The target is an NADPH-dependent FMN reductase-like domain-containing protein from Chloroflexota.

Target sequence, possibly one domain of the protein: MANQEIKIVGFAGSLRDSSVNRLLLRSAINLAPAHMLIEELYIHDVPLYNGDIEDQGPPQSVIAFKEAVASSDGLLIVSPEYNHGIPAVTKNLIDWASRRLSHPGNVLDGKPVSIMTIAGGASGLGTYVQPQIRQVLVYPGALVMPNGDIGISGGMTNFDETGHLKDDIAISKVKQNLLSFYEWIVRLNN

Starting binder sequence: MDKERIREMWEEIRRLRRILRALRRLMRENSGSDNSDSAEIREMYEAVRAEYREVKRELRRMERSQ

The predicted pose of the binder on its target:
Amino acid sequence: MANQEIKIVGFAGSLRDSSVNRLLLRSAINLAPAHMLIEELYIHDVPLYNGDIEDQGPPQSVIAFKEAVASSDGLLIVSPEYNHGIPAVTKNLIDWASRRLSHPGNVLDGKPVSIMTIAGGASGLGTYVQPQIRQVLVYPGALVMPNGDIGISGGMTNFDETGHLKDDIAISKVKQNLLSFYEWIVRLNN
Amino acid sequence: MDKERIREMWEEIRRLRRILRALRRLMRENSGSDNSDSAEIREMYEAVRAEYREVKRELRRMERSQ
């Protein structure tokens, strides 16, 4: 009987102030099942990965990001799909998270992961980006939950004027993903 | 000093052992099933096993250099 608190950290793979991916992440925070807490990571100051930067000691923004992931029970990635592929922001965060030279080291090894995508058009369904995110997370040793990725089309039309998710199908998809993610984490803890 | 790092590496080894045990269990539950979940769990197992071996190798190297 597992009633323990599950702490999730999440990021939206977009730096824009008006990102629908950030709105979706915040909706997931509100729709999380009992005993799952989701915190949004602020990623704006994480630089593009550069080995010279890493050799000088990773900046505090990278350290804070990695420490938050390391201390969590799971990582929620909310990402757009650009050019049928992984956005630079999403890939960059994965690249930094996997680096062994900083403390903490690789924070993706053994980390449960869930994936969501949203965009204005059909690319929000994430047909191409979702399997690519899964693939790049294999080598670092992340544990992306089998099945359960969700994609949402329609962009901003899914939200009310206060930024809360209003579309019943999108709400159902988010709730289902988060419940499956909770169950995945429980299975890995047993 | 390297004491803190050695302690962290031992903690990481223990965590990865628990995960490997869980993944082996999940692979057994899916044995005989030909689906994408089985293949994906096996890939996870191999990747975590590689990380586990790397951490152990580094820890032994650090302990020899003391």

Nothing here comes from an assay: every structure and every effect on binding is a model's prediction.

What does E51->N do to the starting design? In the binder's second helix, E51 forms a salt bridge with target R100 while lying against target D109, another acid.

The predicted effect is positive, and this candidate becomes the incumbent. N51 hydrogen-bonds to the target's D109 and P140 backbone. The R100 bridge is gone, as is one between binder R15 and D109, but replacing repulsion with hydrogen bonds apparently outweighs those losses.

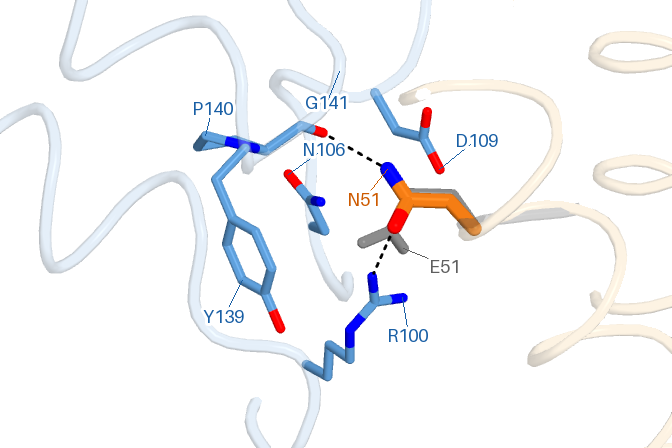
E51->N, with the old side chain gray, the new one orange, and target R100, N106, D109, Y139, P140 and G141 blue. In every panel, a dashed line is a polar contact in that particular model; the text goes by what most predictions agree on, which may be fewer bonds.

How does M44->L fare, given that M44, in the binder's second helix, nestles against target L143, V144 and W184?

It is strongly disfavored by the calculation, and the incumbent stays. No reliable bound structure emerges. Both residues are hydrophobic, so shape is the likely issue: shorter, branched leucine may not fit where flexible methionine does.

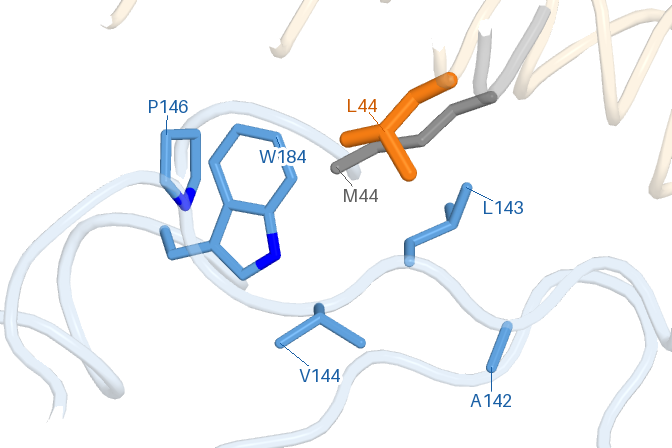
M44->L beside target A142, L143, V144, P146 and W184.

What follows from R15->M/D37->E/M62->V? Binder R15, in the first helix, hydrogen-bonds to the target's D109 backbone. In the second helix, D37 touches target P146 and hydrogen-bonds to N147, while M62 has no lasting contact.

Predicted binding is essentially unchanged, so none of the substitutions is kept. M15 only grazes target D109 and G110, and V62 stays clear. E37 keeps the P146 contact and gains a salt bridge to target R187. Gains and losses may cancel, or each may be small.

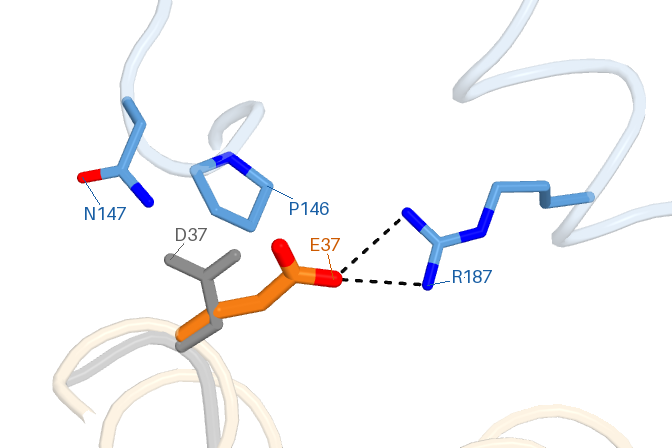
D37->E with target P146, N147 and R187.

Binder L26, in the first helix, rests on W184 and R187 of a target helix. What is the effect of L26->Y?

This candidate is a poorer predicted binder and is set aside. Y26 touches the same residues, but binder M44 loses its contact with W184. The larger ring may disturb the packing that the two binder helices share around this tryptophan.

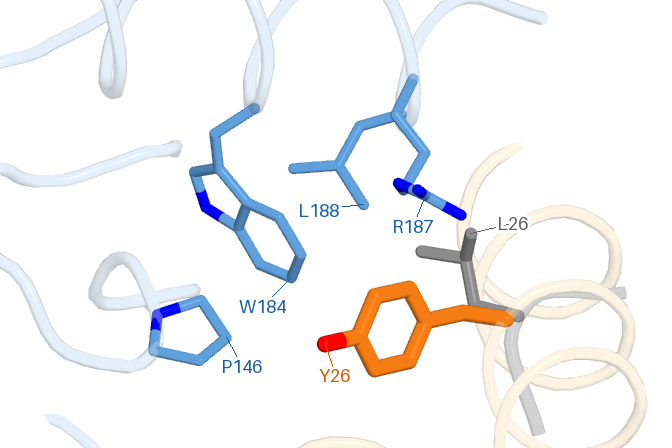
L26->Y near target P146, W184, R187 and L188.

How does E8->S/A22->F/E40->M compare with the incumbent? In the binder's first helix, E8 brushes target H103 and A22 sits against target L188. In the second, E40 forms a salt bridge with target R134 and touches P146.

The combination is computed to be highly unfavorable and is dropped. Its placement is too uncertain to assign contacts. Phenylalanine may crowd L188, and methionine cannot pair with R134's charge, but these effects cannot be separated.

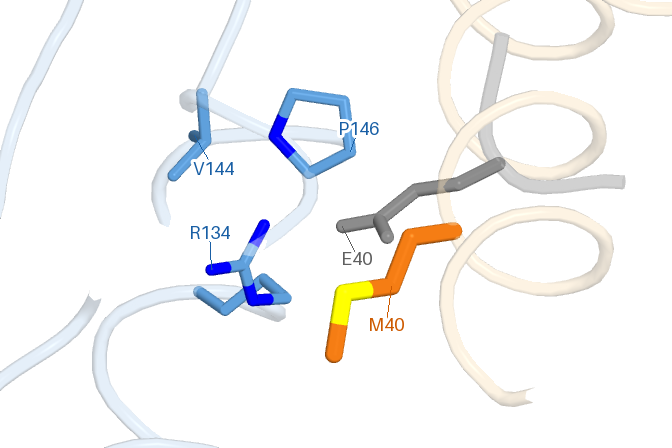
E40->M with target R134, V144 and P146.

What happens with A47->L, which enlarges a residue of the binder's second helix that lies against target V138?

The substitution is predicted to diminish binding sharply, so A47 stays. The model finds no dependable arrangement for the complex. The helix probably approaches V138 closely enough to admit a methyl group but not leucine.

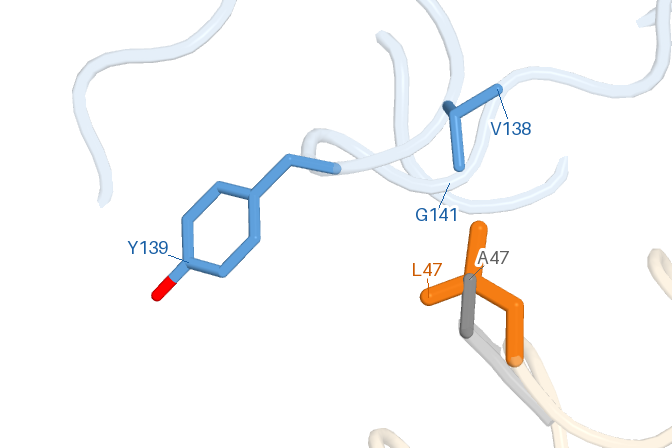
A47->L facing target V138, Y139 and G141.

What comes of reversing a charge with R15->E, where binder R15 donates a hydrogen bond to the target's D109 backbone?

The predicted effect is strongly negative, and the incumbent stands. The new contacts cannot be trusted. Since methionine is tolerated here in an earlier combination, the likelier cause is placing an acid near D109 rather than simply losing arginine.

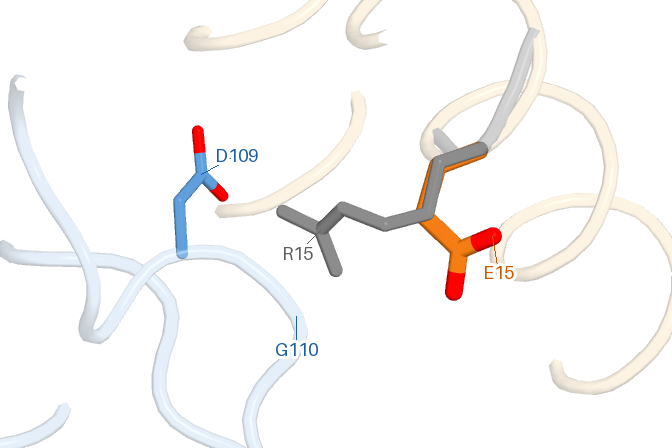
R15->E laid onto the earlier design's pose, beside target D109 and G110.

How does E8->Q/L26->E/E43->W turn out? Binder E8 skims target H103, binder L26 covers target W184 and R187, and E43, in the binder's second helix, leans on target V138.

It is a much poorer predicted binder and is discarded. E26 still touches W184 and forms a salt bridge with R187, but Q8 has no stable partner and W43 scarcely reaches V138. Binder I41 settles against target P146 while binder L16 leaves target D109, suggesting a shifted fit for which the new bridge does not compensate.

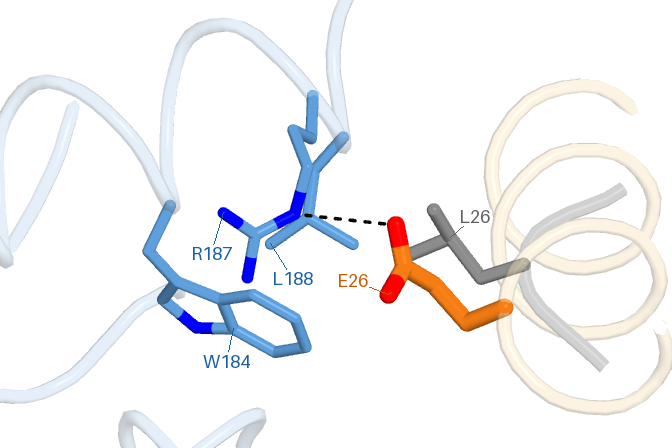
L26->E with target W184, R187 and L188.

Binder D37 touches target P146 and hydrogen-bonds to N147 in the same target loop. What does D37->V change?

The calculation is indifferent, and the incumbent keeps D37. V37 retains the P146 contact without the hydrogen bond, and binder E29 picks up a salt bridge to target R187. Either the N147 bond matters little or the new bridge makes up for it.

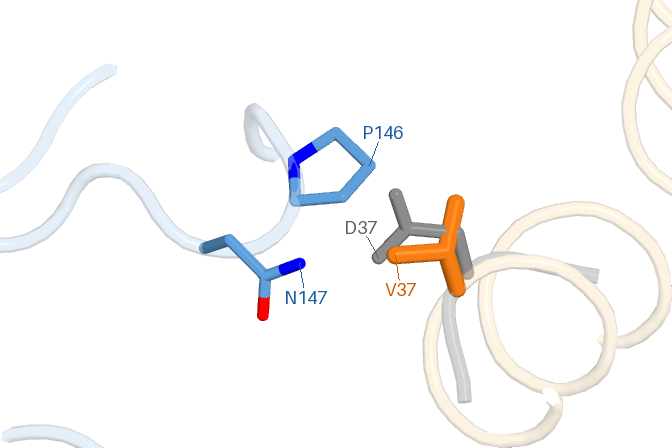
D37->V next to target P146 and N147.

What about E8->K, a charge reversal at a binder residue in light contact with target H103?

The predicted effect is neutral, so E8 remains. K8 likewise only brushes H103, and so marginal a contact probably contributes little with either charge.

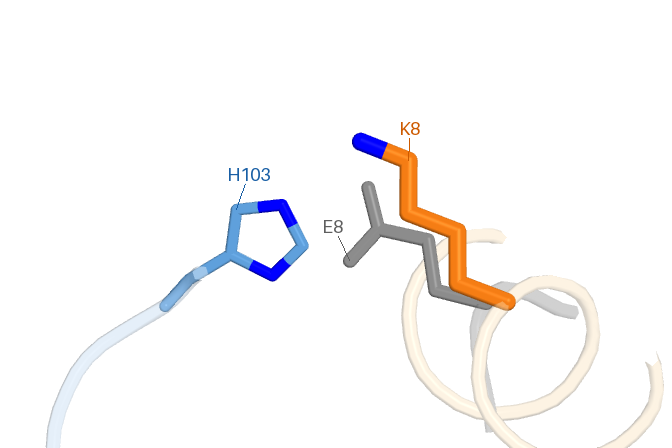
E8->K near target H103.

What results from E40->N/I41->V/N51->D, all in the binder's second helix? E40 engages target R134 and P146, I41 grazes target P146 and W184, and N51 hydrogen-bonds to the target's D109 and P140 backbone.

The candidate is heavily disfavored by the calculation and goes no further. It has no convincing bound position. D51 plausibly restores the repulsion with D109, and the shorter N40 may not reach R134, though no substitution is tested alone.

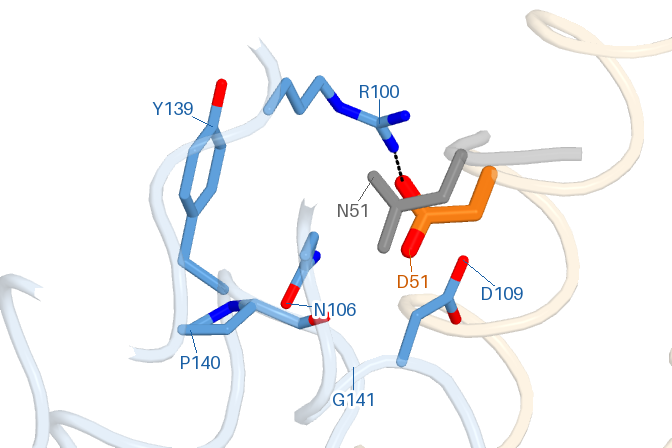
N51->D among target R100, N106, D109, Y139, P140 and G141.

How does L26->E fare on its own, replacing the binder leucine that lies over target W184 and R187?

It is computed to be very unfavorable, and L26 is retained. No trustworthy complex is obtained. This substitution could therefore explain much of the earlier loss with E8->Q/L26->E/E43->W, probably because a charged group is a poor cover for W184's hydrophobic ring.

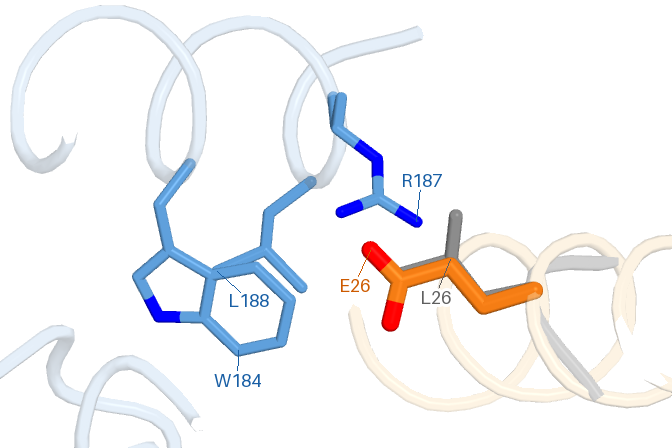
L26->E laid onto the earlier design's pose, with target W184, R187 and L188.

What is the outcome of E29->Q/E40->R/M44->F? E29, in the binder's first helix, just reaches target R187. Binder E40 pairs with target R134 and touches P146, while binder M44 meets target L143, V144 and W184.

Together they are predicted to diminish binding greatly, leaving the incumbent in place. The binder's position is unresolved. R40 could repel R134, and a rigid ring may fit position 44 badly, but the blame cannot be apportioned.

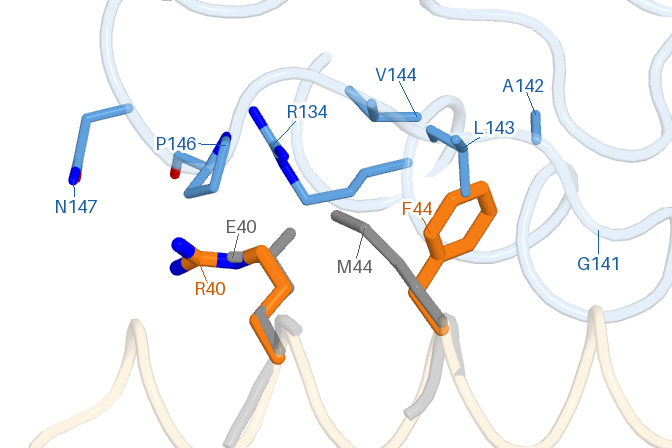
M44->F and E40->R laid onto the earlier design's pose, with target residues including R134, L143, V144 and P146.

Binder I19, in the first helix, contacts G110 and L143 in the target's loops. How does the swap to its isomer, I19->L, compare?

The result is a far poorer predicted binder, so I19 stays. There are no reliable contacts to explain why. Moving the side chain's branch point may spoil a close fit against the glycine.

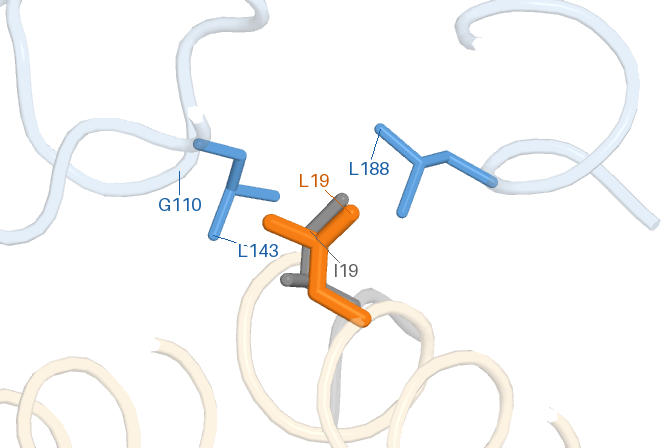
I19->L with target G110, L143 and L188.

What does E12->D/D37->E/E40->Q do? E12, in the binder's first helix, lies near the like charge of target D109. Binder D37 contacts target P146 and N147, and binder E40 touches P146 and bridges to target R134.

The set is predicted to boost binding and becomes the incumbent. D12 makes no persistent contact, E37 forms a salt bridge with target R187, and Q40 hydrogen-bonds to R134 and the P146 backbone. Both E37 and Q40 still rest on P146. Reduced repulsion and new polar bonds may each help, but none can be credited alone.

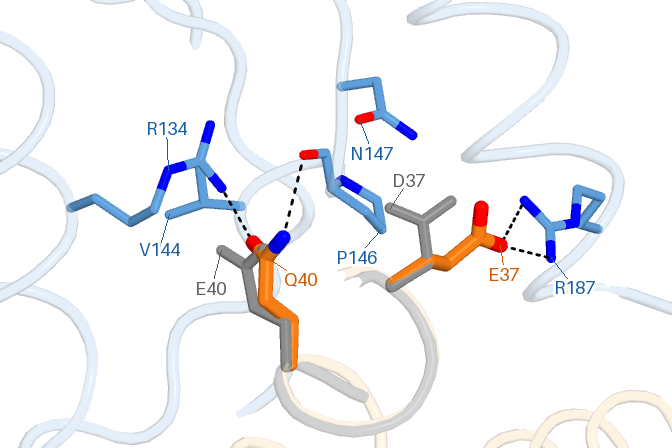
E40->Q and D37->E with target R134, V144, P146, N147 and R187.

How does D12->N/L26->F/V55->R compare with this incumbent? Binder D12 and, in the second helix, V55 have no regular target partner, whereas L26 sits on target W184 and R187.

The predicted effect is negative, and the candidate is not adopted. N12 stays free, F26 additionally reaches target L188, and R55 forms a salt bridge with target D109 and a hydrogen bond to the N106 backbone. Binder Q40 gains packing against target R134, but binder E8 loses a hydrogen bond to target H103 and binder R25 no longer rests on target N190. As with tyrosine, a ring at position 26 may unsettle the fit, though it is not isolated here.

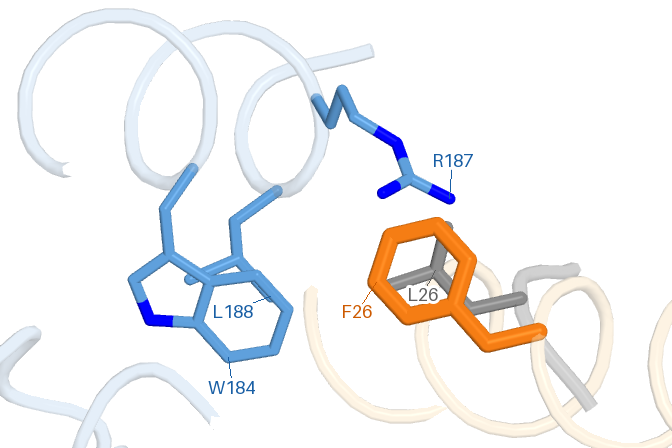
L26->F against target W184, R187 and L188.

The best design overall carries E12->D/D37->E/E40->Q/E51->N. It is a far better predicted binder than the start, with a confidently modelled interface.

Final binder sequence: MDKERIREMWEDIRRLRRILRALRRLMRENSGSDNSESAQIREMYEAVRANYREVKRELRRMERSQ

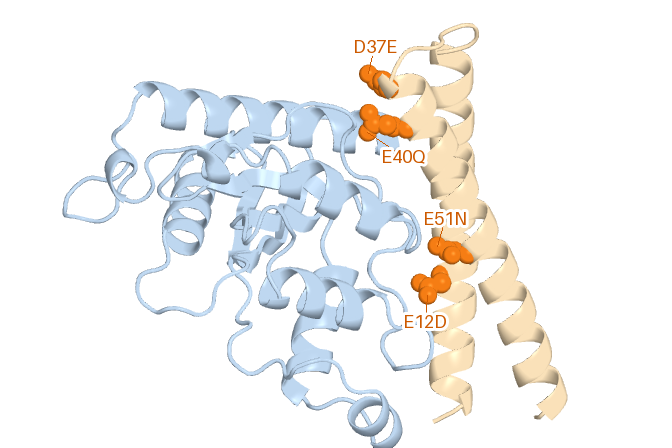
The whole final complex, with the target pale blue, the binder pale orange and the side chains that differ from the start as orange spheres.

Against this target, the predictions favor a closely fitted hydrophobic core on the binder: I19 against target G110, L26 over W184 and R187, M44 on L143, V144 and W184, and a small A47 facing V138. Around it they favor neutral amides, with binder N51 bonding to target D109 and nearby loop backbone, and Q40 to target R134 and the P146 backbone. The support for Q40 is shared with binder E37, which pairs with target R187, and the shorter D12. Binder positions 8 and 37 appear tolerant. The predictions argue against acids at binder positions 15 and 51, near target D109, against glutamate or an aromatic ring at 26, and against leucine at 19, 44 or 47, however conservative that exchange may look.